# Fitting a helical minibinder to a RelE/StbE family toxin

The site on this bacterial addiction module toxin, a member of the RelE/StbE family, poses two chemical problems at once. Its mostly helical surface has a patch of aromatic and aliphatic side chains, bordered by arginines and glutamates. A binder has to cover the nonpolar patch while leaving the charges either paired or in water.

Target sequence: MKVVWTEPARQDLRQIFEYIAEDSPKAASKLLSIIQERAVLLQDNPHMGRMGRVDGTRELVIAGTTYILPYRVKDNQIQILAVFHEARQWPETFELN

Starting binder: RNLDPDVIARLIEQYYHLVGGSIDYRAFAERVRRAGSDEEIRRIVREFLDEMDADLAAAERRR

This is the structural model for those sequences.
Amino acid sequence: MKVVWTEPARQDLRQIFEYIAEDSPKAASKLLSIIQERAVLLQDNPHMGRMGRVDGTRELVIAGTTYILPYRVKDNQIQILAVFHEARQWPETFELN
Amino acid sequence: RNLDPDVIARLIEQYYHLVGGSIDYRAFAERVRRAGSDEEIRRIVREFLDEMDADLAAAERRR
């Protein structure tokens, strides 16, 4: 079953590439390698991700990183919907020191 | 902070193979390896990403 990157997911990848590669190209290369490896596993195991927050979706946690790939299985494709940073902090509250 | 041209060229290849497309990504990688400054490398990367987006948008219209 083929992995397809939707336009929103491609835009998320582009932002990661632009921001990380400028500051730490080796970290960006490592992240892309891990994402590619996990996407290949999805091709053989379309349901390996956990049930997603949105009905009809699943979420693949990218082990060793703070990223999650929301996806769905539709039309004999694994459609990647986004690239999310799991440990998203709400803006640090101003009461924190 | 100095951008390593070889690492950036590899990133271009990794991004291309992950996302897929039909552009000449090797030409961009070669331009990065010949670049003389971090600013030039950043410009080449932006051009690569813009062309990837345009290529994939065109491919989607053909479906």
């Amino acid at each position: 079953m083929k992995v397809v990157w939707t336009e929103p997911a491609r835009q998320d990848l582009r932002q990661i590439f632009e921001y990380i590669a400028e500051d730490s190209p080796k970290a960006a290369s490592k992240l892309l390698s891990i994402i590619q490896e996990r996407a290949v596993l999805l091709q053989d195991n379309p349901h390996m991700g956990r049930m997603g927050r949105v009905d009809g979706t699943r979420e693949l946690v990218i082990a060793g990183t703070t990223y999650i790939l929301p996806y769905r299985v539709k039309d004999n494709q694994i459609q990647i919907l986004a690239v999310f940073h799991e440990a998203r902090q709400w803006p640090e509250t101003f009461e924190l020191n | 902070r100095n951008l390593d041209p070889d690492v950036i060229a590899r990133l271009i290849e990794q991004y291309y193979h992950l996302v897929g497309g039909s552009i000449d990504y090797r030409a961009f990688a070669e331009r990065v390896r010949r670049a003389g400054s971090d600013e030039e490398i950043r410009r080449i990367v932006r051009e690569f990403l813009d062309e990837m987006d345009a290529d994939l948008a065109a491919a989607e219209r053909r479906r």

The 63-residue binder lays helix 1 along the nonpolar patch and helix 3 along the charged border. All structures and binding changes described here are computed predictions, not laboratory observations. Each variant is made from the running best and compared with it, beginning with the starting design.

## 1. L18V/D50H

In helix 1, binder L18 touches target W5, L13, I35 and Q36. In helix 3, binder D50 forms a salt bridge with target R14. Mutating both gives a predicted loss.

V18 no longer reaches target L13 or I35, H50 has no lasting partner, and the backbone hydrogen bond between binder L49 and target R14 disappears. Thinner packing and the missing charge pair could each contribute.

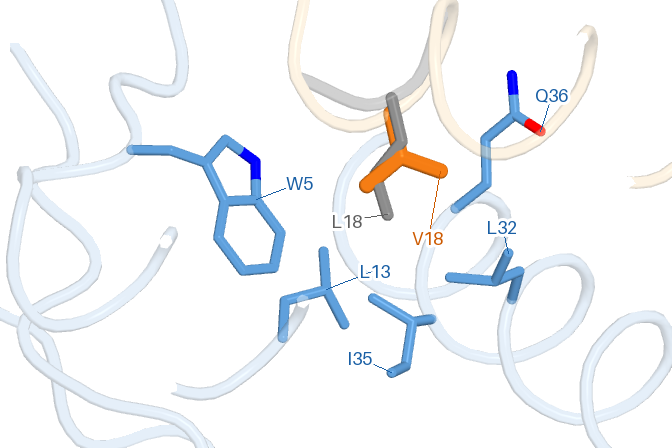
L18V, with the old side chain in gray, the new one in orange, and target W5, L13, L32, I35 and Q36 in blue. In every panel, a dashed line is a polar contact in that particular model; the text goes by what most predictions agree on, which may be fewer bonds.

## 2. L11E/L18V/E60D

Binder L11 lies in helix 1 against target F17, P25, A28 and S29, and L18 sits by target W5. Near the end of helix 3, E60 pairs with target R10 but is also close to target E7. This variant is predicted to bind worse.

E11 keeps the same neighbors, V18 covers less surface, and D60 retains the salt bridge. Binder Q14 also loses its hydrogen bonds to target S29. Stripping water from a carboxylate at position 11 is a likely cost, though it is not tested alone.

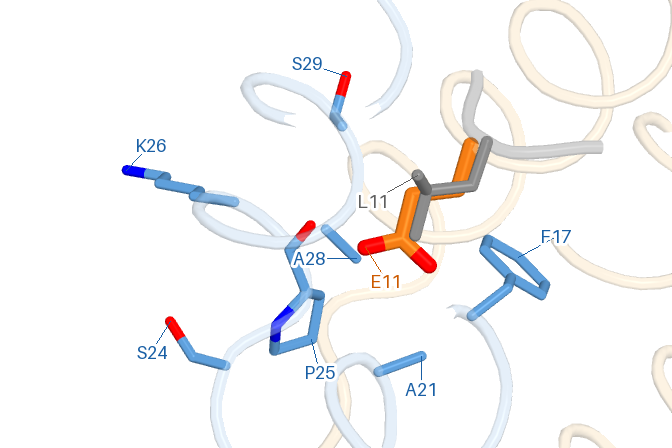
L11E among target F17, P25, A28 and S29.

## 3. L18S/F48L/L56E

Binder L18, beside target W5 and L13, changes together with two helix 3 residues: F48, which has no lasting target contact, and L56, which rests against target R10. The combination ranks far worse.

The model cannot place this binder reliably, so new contacts cannot be read. Replacing two interface leucines with polar residues plausibly removes too much nonpolar surface, and F48L might disturb the binder's own fold.

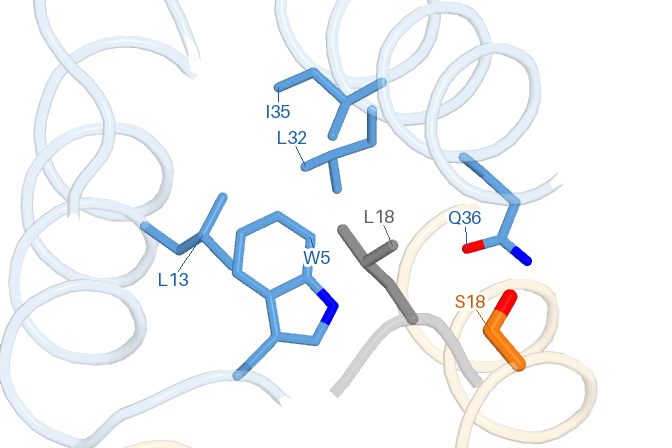
L18S, laid onto the earlier design's pose, near target W5, L13, I35 and Q36.

## 4. R42K

Binder R42, in helix 3, lies against target E22 and forms a salt bridge with it. Lysine leaves predicted binding essentially unchanged, and the starting design remains the running best.

K42 only grazes the glutamate. A close salt bridge therefore seems dispensable here, at least while the side chain stays positive.

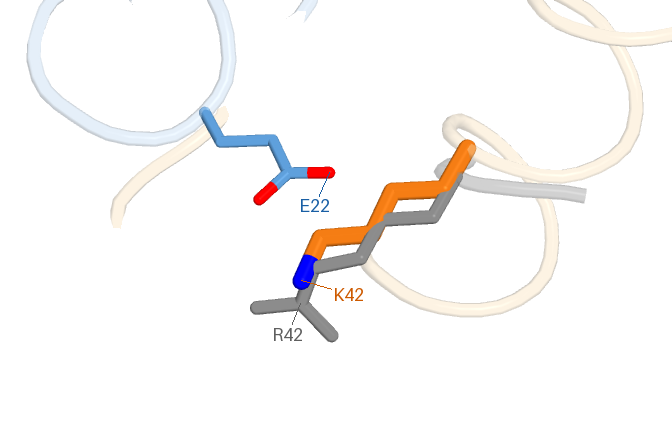
R42K beside target E22.

## 5. L11Q/L18F

Two helix 1 leucines change: binder L11, which contacts target F17 and P25, and L18, which contacts target W5 and L13. The pair is predicted to impair binding.

No dependable binding geometry emerges. Glutamine brings a polar amide into nonpolar surroundings and phenylalanine brings a rigid, bulky ring, so either could be responsible.

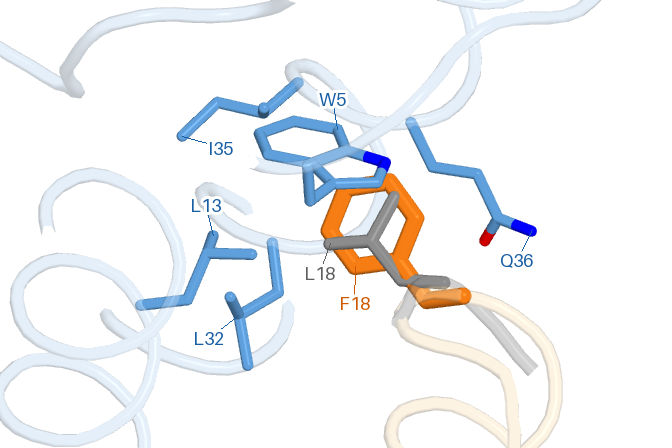
L18F with target W5, L13, L32, I35 and Q36.

## 6. L3F/L18V

Binder L3, in the loop before helix 1, touches target P25, while L18 meets target W5, L13, I35 and Q36. The result is a predicted gain, and both mutations enter the running best.

F3 spans target E22 as well as P25, and V18 sits against target W5, L32 and Q36. The broader ring may add useful coverage at the edge of the site. Valine has now appeared in two losses and a gain, always with other mutations, so its own effect is unresolved.

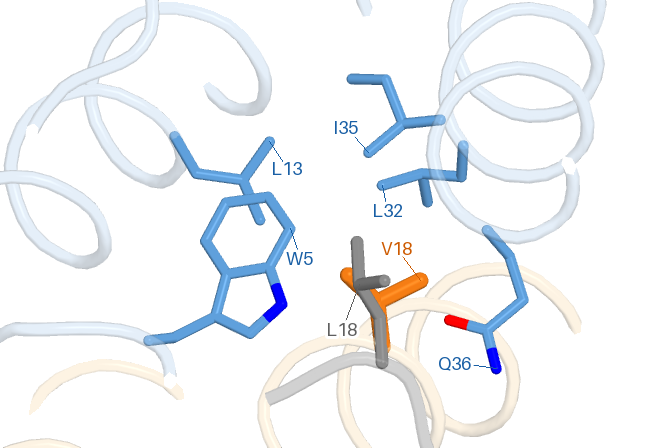
L18V facing target W5, L13, L32, I35 and Q36.

## 7. Q14S/L56D

Binder Q14, in helix 1, hydrogen bonds to target S29 and S33 and leans on target L32. Binder L56 lies along target R10. With both replaced, the modelled interface deteriorates sharply.

The binder's position becomes uncertain. Serine is probably too short to reproduce glutamine's hydrogen bonds, and aspartate gives up leucine's nonpolar surface, even though its charge complements arginine.

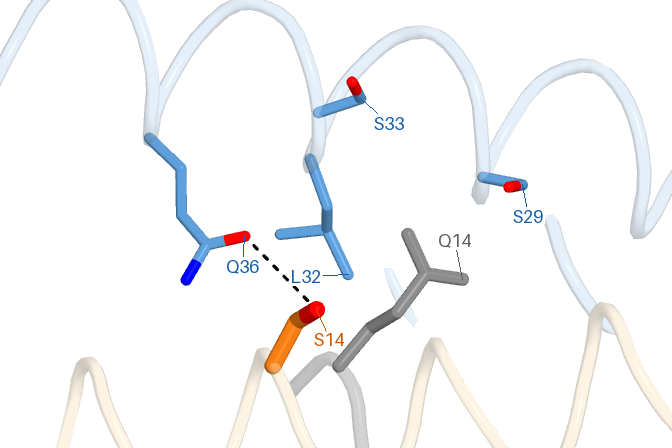
Q14S near target S29, L32, S33 and Q36.

## 8. V18H

In the running best, binder V18 contacts target W5, L32 and Q36. Histidine here is predicted to bind far worse.

There is no trustworthy pose to inspect. Since both leucine and valine can be accommodated, a reasonable inference is that this spot suits an aliphatic group better than a polar ring that needs hydrogen bond partners.

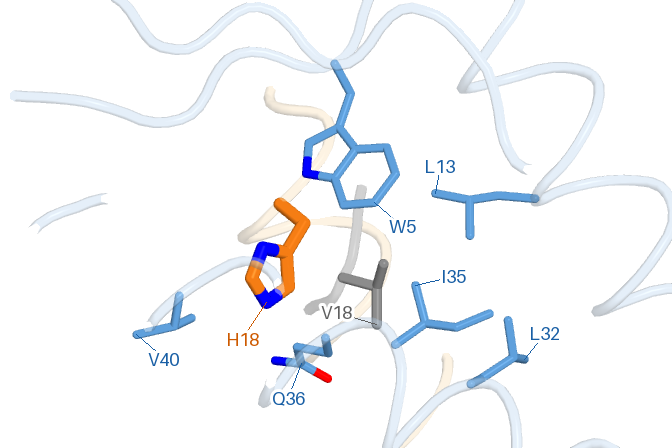
V18H among target W5, L13, L32, I35 and Q36.

## 9. D50S

Binder D50 pairs its carboxylate with target R14. Changing it alone to serine brings a large predicted loss.

S50 makes no persistent contact with the target, and the backbone hydrogen bond between binder L49 and target R14 is lost, as in the variant containing D50H. The aspartate may both attract the arginine and hold it in place for neighboring interactions.

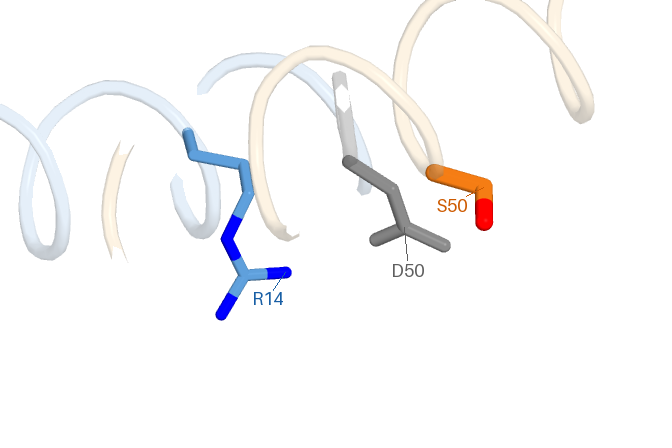
D50S beside target R14.

## 10. L11M

Binder L11 fills the space between target F17, P25, A28 and S29. The methionine variant ranks worse.

M11 keeps these contacts and also reaches target A21, but binder Q14 loses its hydrogen bonds to target S33 and the backbone of target S29. The longer side chain may nudge helix 1, so that an added contact comes at a price one turn away.

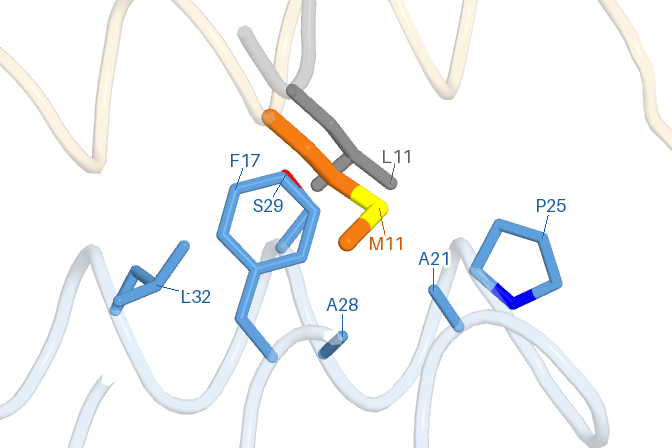
L11M with target F17, A21, P25, A28 and S29.

## 11. L11W/Q14T/H17Y

These mutations fall on successive turns of helix 1. Binder L11 sits against target F17 and P25, Q14 bonds to target S29 and S33, and H17 just brushes target Q36. Together they are predicted to impair binding severely.

The model settles on no reliable arrangement. Tryptophan may overfill the space and threonine may fall short of the serines, but the three effects cannot be separated.

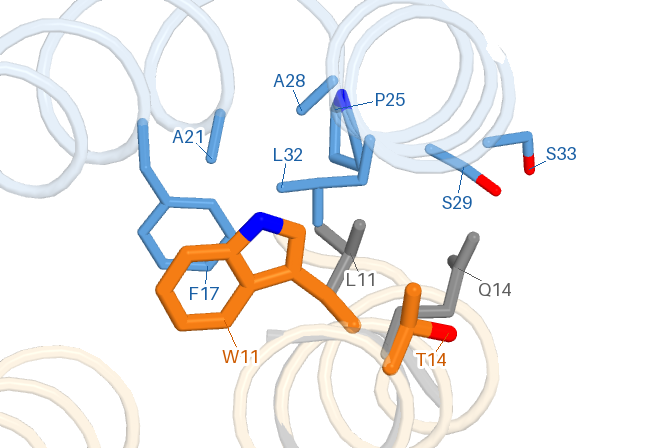
L11W and Q14T, laid onto the earlier design's pose, with target F17, P25, S29 and S33.

## 12. R42Y/L56E

Binder R42 forms a salt bridge with target E22, and farther along helix 3, L56 touches target R10. This variant ranks far worse.

Its contacts cannot be assigned with confidence. Tyrosine removes a positive charge near a glutamate, and E56 replaces a nonpolar contact. Every variant with an acid at position 56 has shown a large predicted loss, but each carries another suspect mutation.

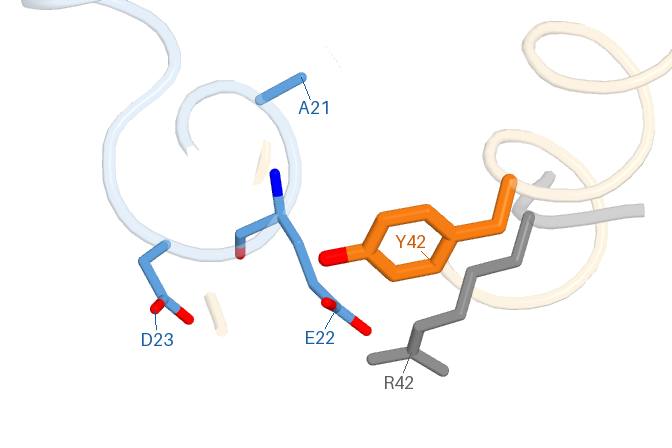
R42Y near target A21, E22 and D23.

## 13. I8Y

Binder I8, early in helix 1, rests on the ring of target P25. Tyrosine in its place produces a large predicted loss.

The pose is too uncertain for contacts to explain this. The long aromatic side chain may fit poorly against the target or among the binder's own helices.

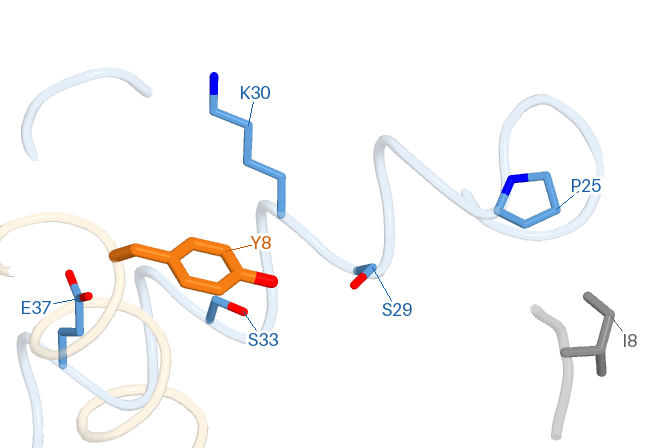
I8Y, laid onto the earlier design's pose, with target P25, S29, K30, S33 and E37.

## 14. R42E

This mutation reverses the charge of binder R42, the salt bridge partner of target E22. The variant is predicted to bind much worse.

No clear placement is found, but repulsion from target E22 is a likely cause. Set beside the tolerated lysine, this suggests that charge matters more at position 42 than close contact does.

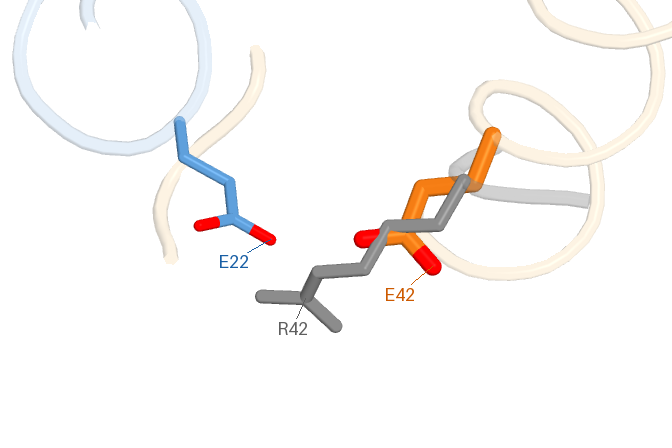
R42E beside target E22.

## 15. Y15R

Binder Y15, in helix 1, lies in the middle of the site against target L13, R14, F17 and L32. With arginine there, the modelled interface deteriorates greatly.

The resulting geometry is unreliable. The mutation removes an aromatic ring from largely nonpolar surroundings and would bring a positive charge near target R14, both plausible penalties.

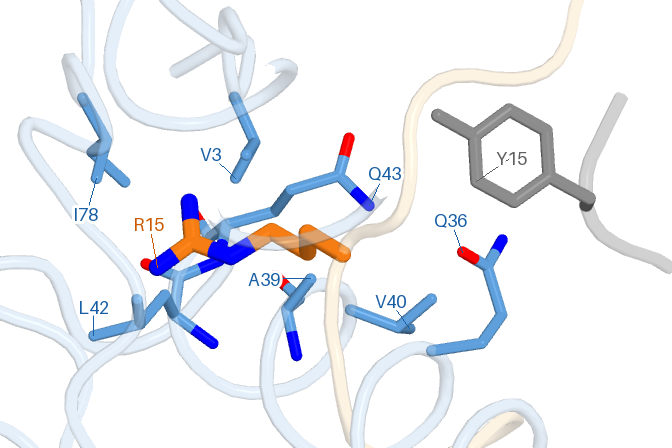
Y15R, laid onto the earlier design's pose, with target residues including Q36, A39, V40 and Q43.

## 16. D50Y

Binder D50, the partner of target R14, now becomes a large aromatic residue. The variant ranks far worse.

The model offers no firm pose. Small serine and large tyrosine both give large predicted losses, which points to the missing negative charge more than to size.

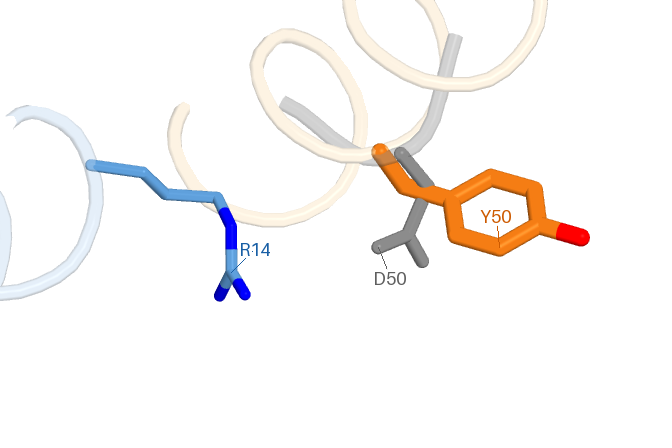
D50Y beside target R14.

## 17. V19L

Binder V19, at the end of helix 1, touches target R10. Leucine, one carbon larger, is predicted to improve binding greatly and joins the running best.

L19 reaches target W5 and L13, while neighboring binder V18 loses contact with target Q36. The added reach probably lets position 19 cover nonpolar surface that valine misses. Leucine also favors helices more than valine does, which may help.

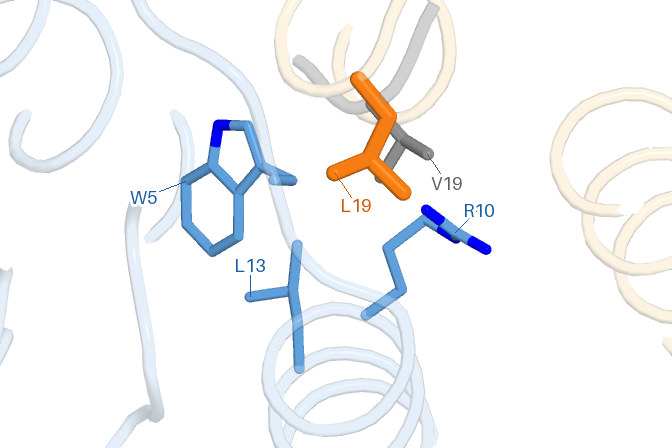
V19L with target W5, R10 and L13.

## 18. F3N/H17L

Binder F3 covers target E22 and P25, whereas H17 only skims target Q36. Mutating the two gives a predicted loss.

N3 has no lasting contact, although binder N2 now touches target P25, and L17 remains as peripheral as the histidine. Losing the ring's packing is the likelier explanation, but it is not isolated.

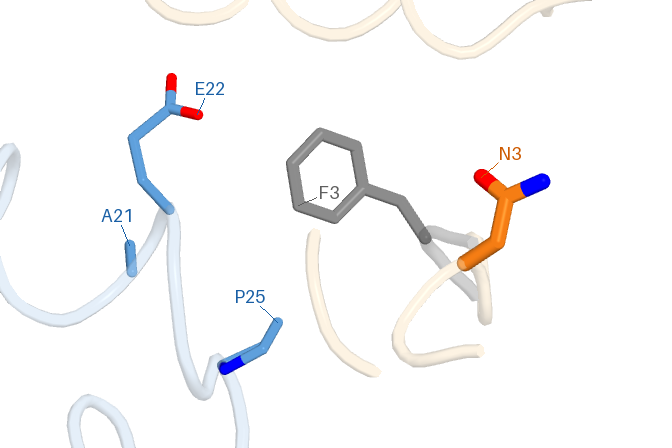
F3N near target A21, E22 and P25.

## 19. R1Q/H17A/E60D

Binder R1, in the opening loop, has no regular target partner. H17 lies at the fringe of target Q36, and E60 pairs with target R10. This variant ranks better, and all three mutations are carried forward.

The new residues make much the same contacts as the old. Elsewhere, binder L19 gains contact with target R10, and binder R46 no longer sits close to the similarly charged target R14. Better packing and less repulsion may account for the predicted gain, but no single mutation can be credited.

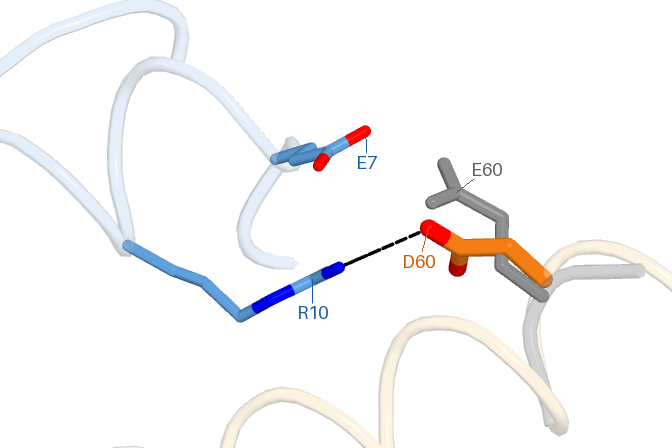
E60D with target E7 and R10.

## The best design

The best design overall is variant 19, which carries R1Q/L3F/H17A/L18V/V19L/E60D relative to the start. It is predicted to bind far better than the starting design, and its interface is modelled with confidence.

Final binder: QNFDPDVIARLIEQYYAVLGGSIDYRAFAERVRRAGSDEEIRRIVREFLDEMDADLAAADRRR

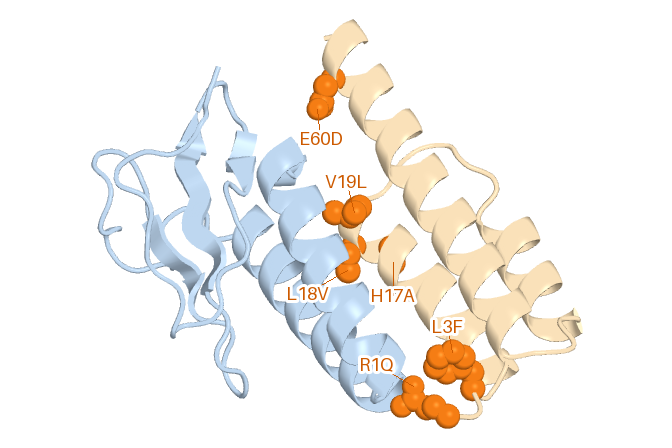
The whole final complex, with the target in pale blue, the binder in pale orange, and side chains that differ from the start as orange spheres.

## What this target wants from a binder

The predictions favor a closely fitted nonpolar face on helix 1. Binder V7 and I8 meet target P25, binder L11 and Y15 surround target F17, and binder V18 and L19 cover target W5. Leucine at position 19 is the clearest single predicted gain. An aromatic residue at loop position 3 also appears useful, though the evidence comes from paired mutations. Binder Q14 supplies hydrogen bonds to target S29 and S33, and variants that disturb them rank worse.

Along helix 3, the predictions favor complementary charge, especially aspartate at position 50 for target R14 and arginine or lysine at position 42 near target E22. The best design also pairs binder D53 with target R14 and D60 with target R10, while binder L49 and L56 lie against those same arginines. Positions 49 and 53 are never varied, so their roles rest on the structure alone.

The predictions argue against a polar ring at binder position 18, tyrosine at 8, arginine at 15, an acid at 42 and loss of the acid at 50. Leucine is best kept at 11, where even methionine ranks worse, and more tentatively at 56.